# Reading a nanobody interface, one mutation at a time: the DUF4936 domain-containing protein

The target is a DUF4936 domain-containing protein from unclassified Betaproteobacteria, and the binder is a nanobody. Residues are numbered sequentially along each chain shown.

Target sequence: MNYYVYYKLDPQAVLVARSRINELFEKIQQQFGVQGRWMRRRDDPTTYMEVYEGVKDETAFEAVMATEGPAVAPNRRLERFVSA

Starting nanobody sequence: DVQLVESGGGSVQAGGSLRLSCAASGKISSIVVKGWFRQAPGKEREGVAAGSSNPSIKYYADSVKGRFTVSLDNAENTVYLQMNSLKPEDTALYYCAALIRLEGGYSRPPESVYWGQGTQVTVSS

The two are predicted to dock like this:
Amino acid sequence: MNYYVYYKLDPQAVLVARSRINELFEKIQQQFGVQGRWMRRRDDPTTYMEVYEGVKDETAFEAVMATEGPAVAPNRRLERFVSA
Amino acid sequence: DVQLVESGGGSVQAGGSLRLSCAASGKISSIVVKGWFRQAPGKEREGVAAGSSNPSIKYYADSVKGRFTVSLDNAENTVYLQMNSLKPEDTALYYCAALIRLEGGYSRPPESVYWGQGTQVTVSS
């Protein structure tokens, strides 16, 4: 499964989130073997996206996102995609 | 290679004004997000004000709204904090922070958060 998680961050939250996203990516890599990517919308500097591709254990991944994700951003949207 | 150097701190009476400056140096393509944090003795560091490249998108802590203004001079890579109507409770060490995109031929230029050393602001009654 491929996961795309997006949210808005105000500028202060962005400056704090950089270290928190690194910690989250380490946990995801250790538990699921997936390297996360953190992206910013080109034309909207308040919109950010986390990308996780090739996740095998969907139930465990979604539980970790619900528990650990809010440390990065509280109002998260999670989308699931498969190859077309 | 990137350094943030703060200046403009000092002592002022309550009701006074100060303008903090934070000069960014190094191989910088752009300053994406900029902000100011402060830490009073015995307290946790807190966010004060922050902005992005879009001037209409800003953050201010409730305690400083209407009194403090954050801005960026892109030509000089300098971040400012204008502090008006200062109160004794504004006394703290003020830190500049910025999310900076580095120069280079990268397809995705690297970005990192950099912090200044802090500048002391003291407001006496």
């Amino acid at each position: 499964m491929n996961y795309y998680v997006y949210y808005k961050l105000d500028p202060q939250a962005v400056l704090v989130a950089r270290s928190r996203i690194n910690e989250l990516f380490e946990k995801i890599q250790q538990q699921f073997g997936v390297q996360g990517r953190w992206m910013r919308r080109r034309d909207d500097p308040t919109t950010y996206m986390e990308v996780y591709e090739g996740v095998k254990d969907e139930t465990a991944f979604e539980a970790v996102m619900a528990t650990e994700g809010p440390a990065v951003a509280p109002n998260r949207r999670l989308e699931r995609f498969v190859s077309a | 290679d990137v350094q943030l150097v703060e200046s403009g701190g000092g002592s002022v009476q309550a009701g006074g004004s100060l303008r903090l400056s934070c000069a960014a140096s190094g191989k910088i393509s752009s300053i994406v997000v900029k902000g100011w944090f402060r830490q009073a003795p015995g307290k946790e560091r807190e966010g004060v004000a922050a902005g992005s490249s879009n001037p209409s998108i800003k953050y201010y802590a409730d305690s400083v709204k209407g009194r403090f203004t954050v801005s960026l001079d892109n030509a000089e890579n300098t971040v400012y904090l204008q502090m008006n109507s200062l109160k004794p409770e504004d006394t703290a060490l003020y830190y500049c922070a910025a999310l900076i995109r580095l120069e280079g031929g990268y397809s995705r230029p690297p970005e990192s958060v950099y912090w200044g050393q802090g500048t002391q602001v003291t407001v006496s009654s």

Nothing here was measured in a laboratory: the structures and the binding outcomes are all computed predictions.

## 1. Y59H + R101K

Is Y59H + R101K likely to strengthen binding? In the starting design, binder Y59 in CDR2 lies against target D10 and Q12. Binder R101 in CDR3 sits near target R40, another positive charge.

Result: No, it probably weakens it, and by a large margin. The model finds no dependable placement for this candidate, so its new contacts cannot be read. Histidine is smaller than tyrosine and may cover D10 and Q12 less well, while lysine keeps the positive charge facing R40. The starting design remains the running best.

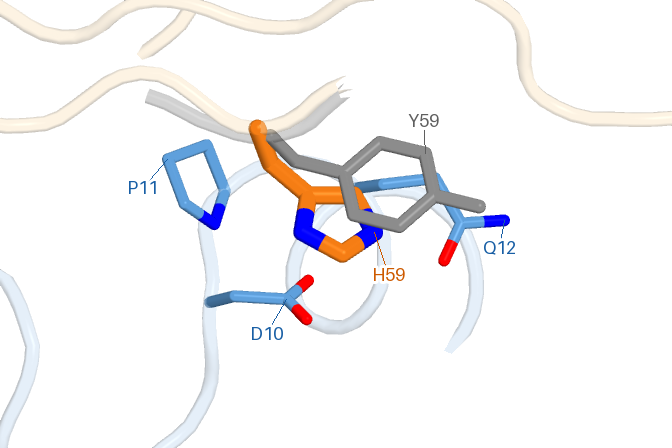
Y59H in close-up, with the old side chain gray, the new one orange and target residues D10, P11 and Q12 blue, laid onto the earlier design's pose. Here and below, any dashes link polar atoms that lie close in one sampled model; the text follows the consensus of the predictions, so the two can differ.

## 2. V32N + S52L

Does V32N + S52L weaken the interaction between the binder and the target? Binder V32 in CDR1 only grazes target R40, and binder S52 in CDR2 makes slight contact with target P11 and P45.

Result: Yes, the predicted interaction is far weaker. The binding pose becomes uncertain, leaving no reliable contacts to compare. Asparagine is polar but uncharged, and perhaps gives R40 little in return for the lost valine. The pair was tested together, so neither mutation can be blamed alone, and neither is carried forward.

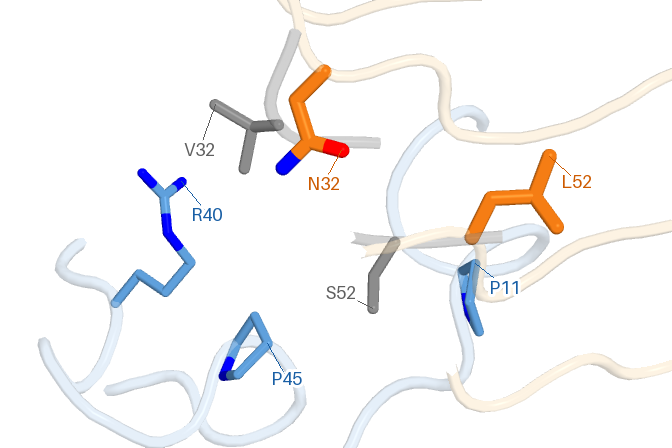
V32N and S52L near target residues P11, R40 and P45, laid onto the earlier design's pose.

## 3. V32H + S112E

Assuming the V32H + S112E variant were built, would it beat the running best at binding the target? V32 still has only its light contact with target R40. Binder S112, in CDR3, has no steady target contact.

Result: Most likely, yes; the predicted gain is large. H32 now lies against R40 and hydrogen-bonds to target Y48. E112 comes lightly near target R18 and N22, and the unchanged binder residue L99 gains contact with R18. An aromatic, polar histidine plausibly suits the R40 and Y48 surface better than valine, though the gain belongs to the pair. Both mutations join the running best.

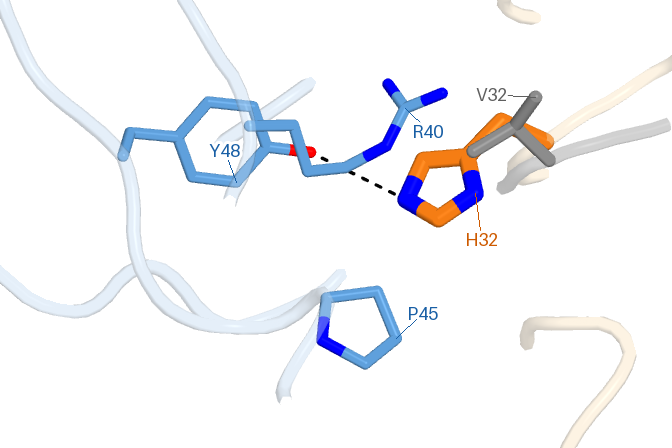
V32H beside target residues R40, P45 and Y48.

## 4. G35E + Y59F

Does the G35E + Y59F variant still hold onto the target as well as before? Binder G35, at the end of CDR1, lightly meets target L15. Y59 covers target D10 and Q12.

Result: No, it is predicted to hold on much less well. F59 keeps Q12 but loses D10. E35 lightly reaches P11, Q12 and L15, while binder V33 loses P11 and binder F37 loses Q12 and V16. A likely reason is that a bulky, charged glutamate disturbs this largely apolar patch, although the loss of tyrosine's hydroxyl may also matter. The running best is unchanged.

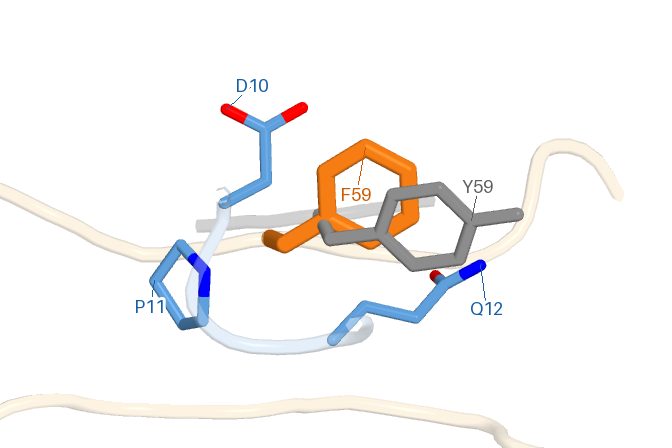
Y59F beside target residues D10, P11 and Q12.

## 5. G51Y + Y59N

Identify the impact of G51Y + Y59N on the binding strength of this binder. Binder G51 in CDR2 has a slight contact with target P11, and Y59 again covers D10 and Q12.

Result: Predicted binding strength decreases sharply. No trustworthy arrangement emerges from the model. One mutation adds a large ring where there was no side chain, and the other removes a ring from a position that used one. Either change could plausibly upset the fit, and this candidate cannot separate them. Both are dropped.

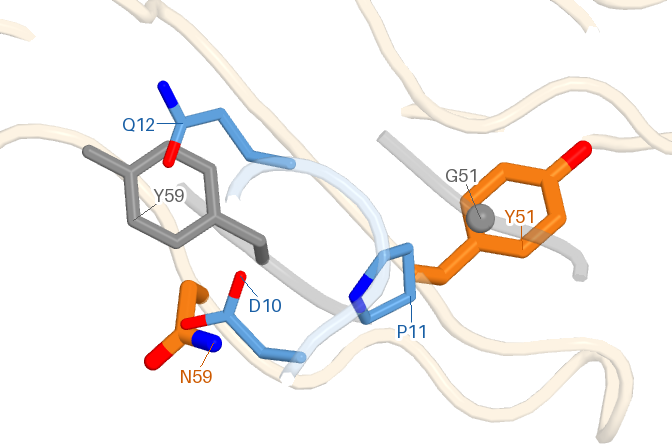
G51Y and Y59N near target residues D10, P11 and Q12, laid onto the earlier design's pose.

## 6. G51Y + E111D

Characterise the binding outcome of G51Y + E111D. G51 touches target P11 lightly. Binder E111, in CDR3, forms a salt bridge with target R40.

Result: Impaired binding, by a large predicted margin. Y51 gains nothing beyond the same light touch on P11. D111 loses the salt bridge, and its backbone hydrogen-bonds to target R18 instead. Binder I57 does pick up P45, but that does not rescue the candidate. Aspartate has the same charge as glutamate on a shorter side chain, which may explain the lost link to R40. The running best keeps G51 and E111.

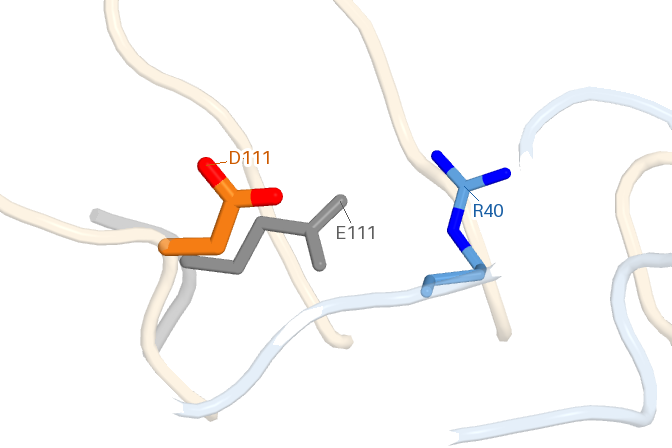
E111D beside target residue R40.

## 7. Y59I + L99T

Is Y59I + L99T likely to strengthen binding? Y59 lies over target D10 and Q12, while L99 in CDR3 rests against target R18.

Result: No, it probably weakens it, again substantially. The predicted pose is too uncertain to give new contacts. Isoleucine is greasy but has neither an aromatic ring nor a hydroxyl, so it may be a poor substitute for tyrosine. Threonine is also smaller than leucine, and the two effects remain entangled. Neither mutation is kept.

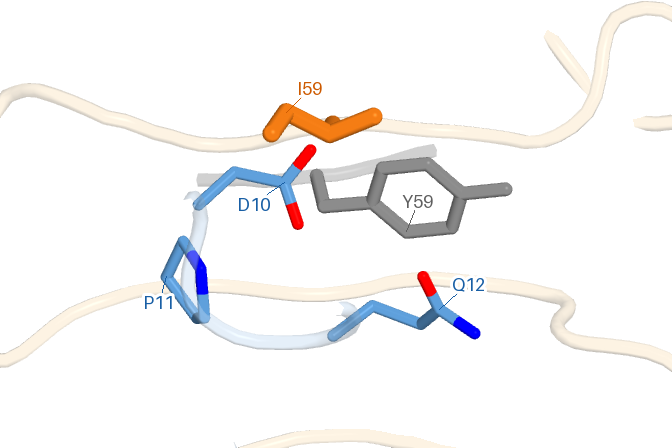
Y59I near target residues D10, P11 and Q12, laid onto the earlier design's pose.

## 8. A50Y + L99T

Does A50Y + L99T weaken the interaction between the binder and the target? Binder A50 in CDR2 is a small residue set against target P11 and Q12. L99 contacts target R18.

Result: Yes, the interaction is predicted to weaken greatly, and the model cannot settle how the partners would sit. Tyrosine is far larger than alanine and may not fit in the space beside P11 and Q12. L99T is part of the same candidate, so it may share responsibility. The running best stands.

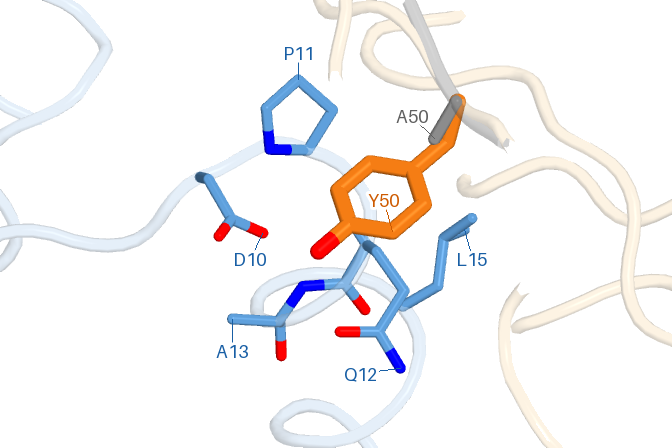
A50Y near target residues D10, P11, Q12, A13 and L15, laid onto the earlier design's pose.

## 9. G51Y + V113L

Assuming the G51Y + V113L variant were built, would it beat the running best at binding the target? G51 is lightly in touch with target P11. Binder V113, late in CDR3, nestles against target L15 and R18.

Result: Probably not; it is expected to fall far short. No new contacts can be assigned with confidence. Leucine is as apolar as valine, so a loss of greasy character is not the issue at 113; added bulk at either site is a possible cause. V113 and G51 both stay.

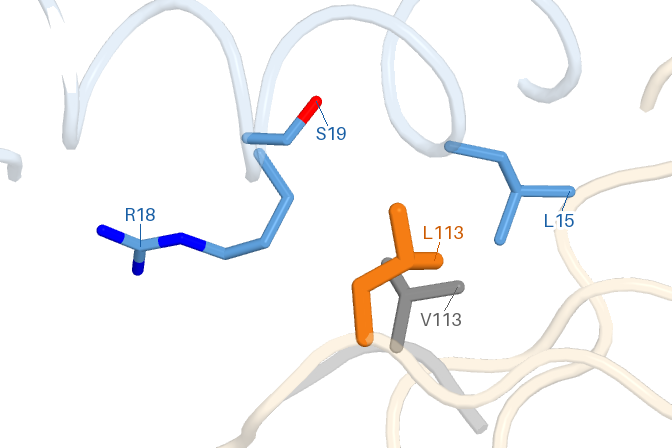
V113L near target residues L15, R18 and S19, laid onto the earlier design's pose.

## 10. G35T + Y59I

Does the G35T + Y59I variant still hold onto the target as well as before? G35 makes a light contact with target L15, and Y59 meets D10 and Q12.

Result: No, the prediction is that it holds on far less well, without a reliable pose. Threonine adds a side chain where glycine has none, and isoleucine again takes away the tyrosine ring and hydroxyl. Both are plausible sources of trouble, but the contacts cannot show which dominates. The running best does not change.

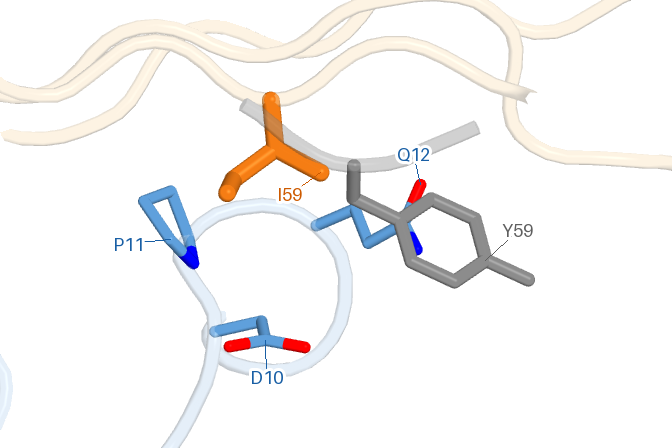
Y59I beside target residues D10, P11 and Q12.

## 11. G51Y + A97V

Identify the impact of G51Y + A97V on the binding strength of this binder. G51 just reaches target P11. Binder A97, at the start of CDR3, sits against target L15.

Result: Binding strength decreases, with a large predicted drop and no clear placement on the target. Valine is only modestly bigger than alanine, but a close-fitting site might not accommodate it. The much larger change at G51 is an equally reasonable suspect. Both original residues are retained.

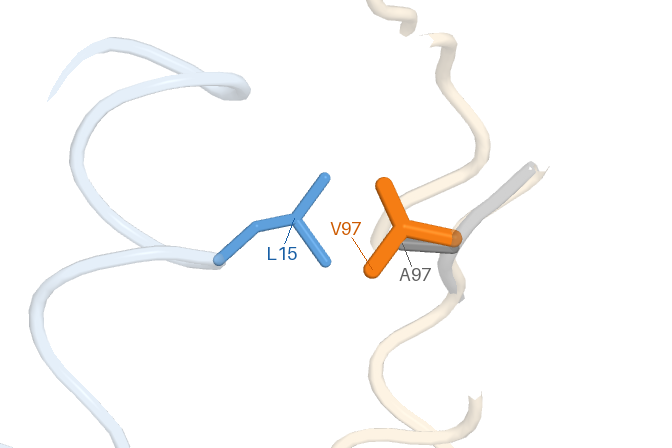
A97V near target residue L15, laid onto the earlier design's pose.

## 12. A50L + E112Q

Characterise the binding outcome of A50L + E112Q. A50 contacts target P11 and Q12. E112, carried since it replaced serine, lies lightly near target R18 and N22.

Result: Impaired binding, a plain predicted loss. L50 reaches Q12 and L15 but gives up P11, and Q112 has no steady contact. Binder Y59 gains P11 while F37 loses V16. Glutamine lacks glutamate's negative charge, so a weaker attraction to positively charged R18 is one possible reason. The effect of A50L cannot be separated from it, and the running best remains.

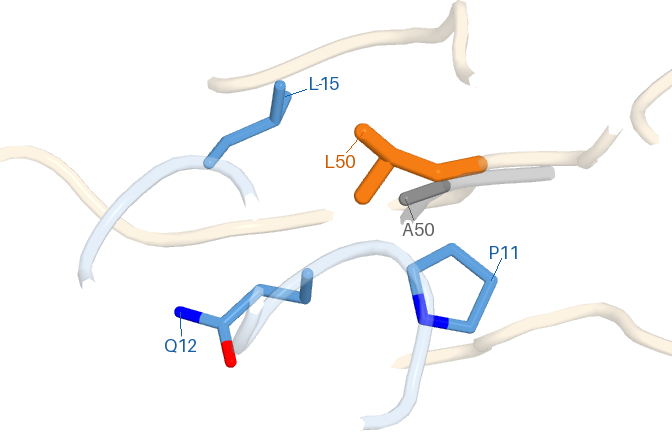
A50L beside target residues P11, Q12 and L15.

## 13. L99D + P110V

Is L99D + P110V likely to strengthen binding? L99 rests on target R18 without a charge to offer it. Binder P110, also in CDR3, has no steady target contact.

Result: Yes, likely, with a plain predicted improvement. D99 stays against R18 and adds a salt bridge to it. Elsewhere, binder H32 rests more fully on Y48, I57 gains P45 and P109 gains N22. E111 loses its salt bridge with R40, and R101 moves out of that arginine's neighborhood. Pairing a negative aspartate with positive R18 is the likeliest benefit, though V110 still touches nothing steadily and its share is unknown. Both mutations are carried forward.

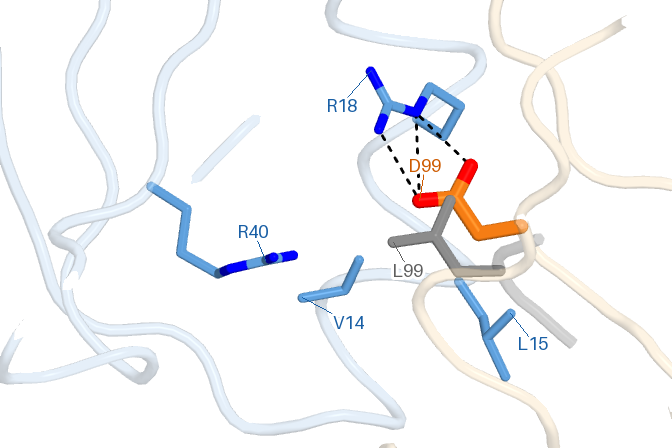
L99D beside target residues V14, L15, R18 and R40.

## 14. S29L + L102F

Does S29L + L102F weaken the interaction between the binder and the target? Neither binder S29 in CDR1 nor binder L102 in CDR3 has a steady contact with the target.

Result: Yes, the prediction is a plainly weaker interaction. The new residues do not touch the target steadily either. The one recorded change is that binder P109 loses target N22. That may contribute, but the contacts do not explain how these two mutations would cause it. Neither is adopted.

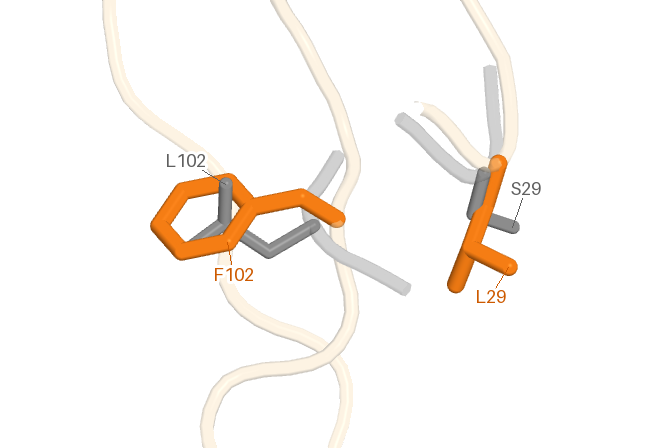
S29L and L102F, with no target residue close enough to be drawn.

## 15. K34M + S107G

Assuming the K34M + S107G variant were built, would it beat the running best at binding the target? Binder K34 in CDR1 has a faint contact with target L15. Binder S107 in CDR3 has none that is steady.

Result: Most likely, yes, by a plain predicted margin. Yet M34 meets L15 just as faintly, and G107 still has no steady contact. Swapping a charged lysine for apolar methionine might suit the neighborhood of L15, but the contacts do not really account for the gain. Both mutations enter the running best.

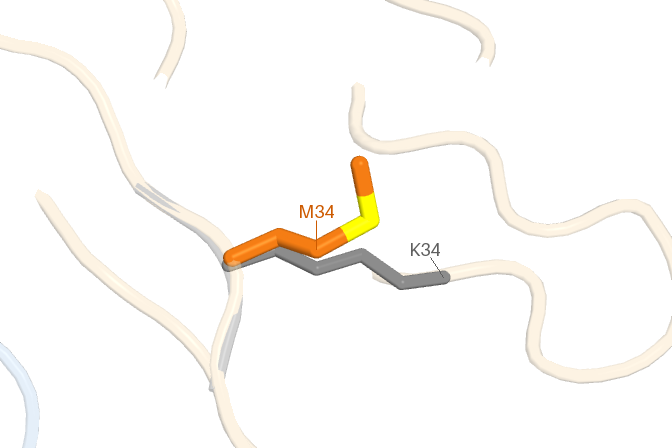
K34M, with no target residue close enough to be drawn.

## 16. S29L + I57V

Does the S29L + I57V variant still hold onto the target as well as before? S29 is away from any steady contact. Binder I57 in CDR2 touches target P11, P45 and T46.

Result: Yes, about as well, according to the prediction. V57 keeps only P11, and P109 loses N22. Against that, the backbones of binder W36, A49 and A50 gain hydrogen bonds to target Q12. These gains may offset the losses from a slightly smaller side chain. Without an improvement, the running best stays as it was.

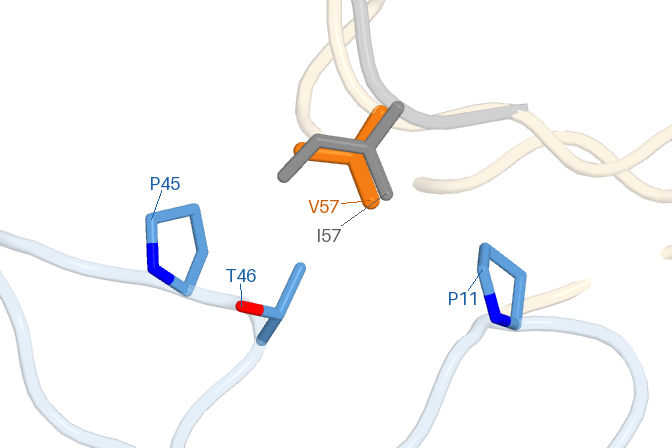
I57V beside target residues P11, P45 and T46.

## 17. S52L + I57V

Identify the impact of S52L + I57V on the binding strength of this binder. In the running best, S52 has no steady contact, while I57 covers target P11, P45 and T46.

Result: Binding strength is predicted to be essentially unaffected. L52 now lies against P45, joined there by binder P55. V57 keeps P11 and P45 but loses T46, and H32 loses its hydrogen bond to R40. Extra apolar contact around P45 may be balanced by those losses. The mutations are not carried forward.

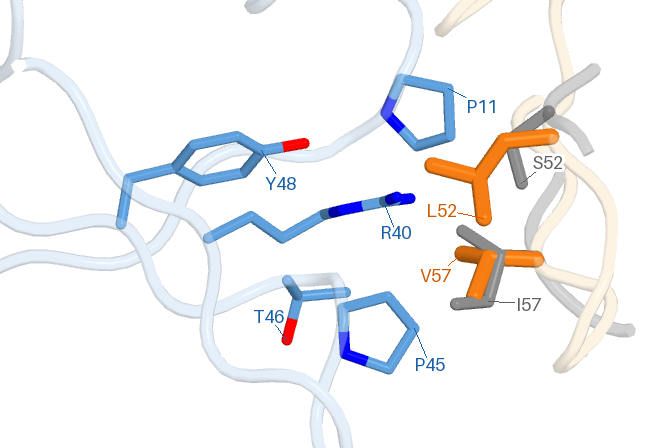
S52L and I57V beside target residues P11, R40, P45, T46 and Y48.

## 18. G35N + V113T

Characterise the binding outcome of G35N + V113T. G35 lightly meets target L15, and V113 is set against L15 and R18.

Result: Impaired binding, with a severe predicted loss and no well-defined pose. Threonine is close to valine in size but more polar, which may suit L15 less well. Asparagine also puts a polar side chain where glycine had none, so the cause remains shared. The running best keeps both original residues.

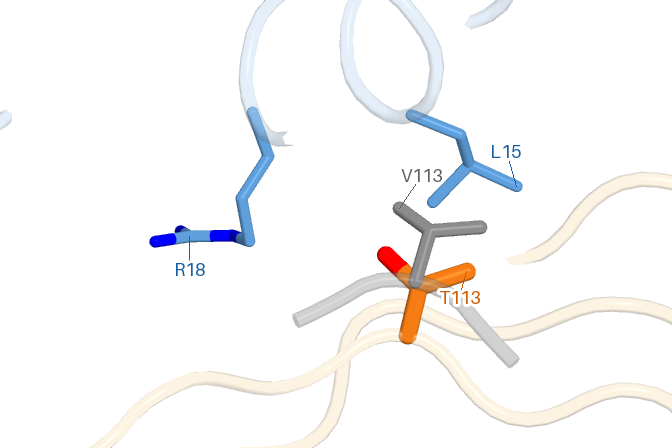
V113T beside target residues L15 and R18.

## 19. D99G + E112H

Is D99G + E112H likely to strengthen binding? D99 contacts target R18 and forms a salt bridge with it. E112 lies lightly near target R18, S19 and N22.

Result: No, it probably weakens it, and heavily. G99 retains only a slight contact with L15, and H112 stays lightly near R18 and N22. Binder E111 forms a new salt bridge with R18, and binder R108 hydrogen-bonds to target Q35, but H32 loses Y48. Removing D99's negative charge beside R18 probably hurts, although E112H may contribute. The running best is therefore the final design.

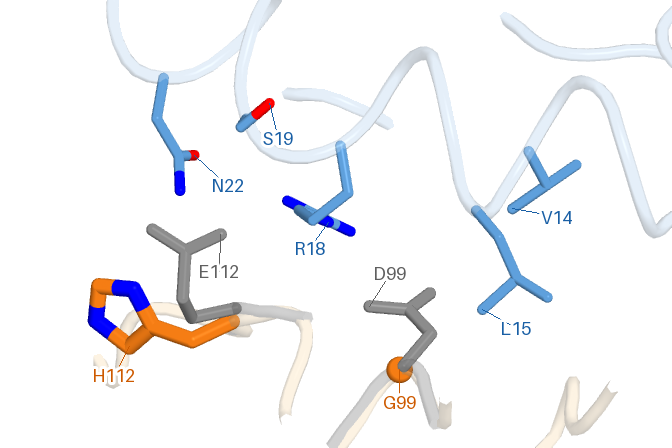
D99G and E112H beside target residues V14, L15, R18, S19 and N22.

## The final design

The overall best is the candidate from section 15. It carries V32H, K34M, L99D, S107G, P110V and S112E, and is predicted to bind far better than the starting design.

Final nanobody sequence: DVQLVESGGGSVQAGGSLRLSCAASGKISSIHVMGWFRQAPGKEREGVAAGSSNPSIKYYADSVKGRFTVSLDNAENTVYLQMNSLKPEDTALYYCAADIRLEGGYGRPVEEVYWGQGTQVTVSS

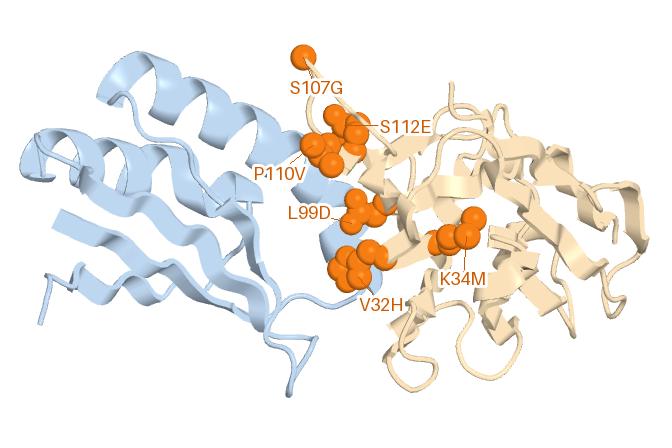
The whole final complex, with the target pale blue, the binder pale orange and the side chains that differ from the start shown as orange spheres.

## What this target wants from a binder

The predictions favor a compact, mostly apolar center. Binder V33, F37, A97 and V113 gather around target L15, with P11, V14 and V16 nearby, while A50 sits against P11 and Q12. Small or moderately sized apolar side chains suit this center. Larger residues at A50, and either leucine or threonine at V113, appear only in losing candidates, though always with a partner mutation. The same caution applies to A97V.

Y59 is worth keeping over D10 and Q12: histidine, phenylalanine, asparagine and isoleucine all accompany large predicted losses. Glycine is the safer choice at 35 and 51, where every tested side chain coincides with a large loss. I57 is more forgiving, since valine twice gives a roughly even result.

Around the center, charge and polarity matter. Aspartate at 99 suits target R18, while threonine or glycine there accompanies losses. Glutamate at 112 is favored over glutamine or histidine, with its partners' effects unresolved. Histidine at 32 suits R40 and Y48. E111 is also best left alone, even though its contacts shift from R40 toward R18 and N22 as the design changes.

Avoid filling the tight center with bulk or charge, and avoid removing negative charge near R18. Be modest about K34M, S107G and P110V: they belong to improved candidates, but their contacts do not show why.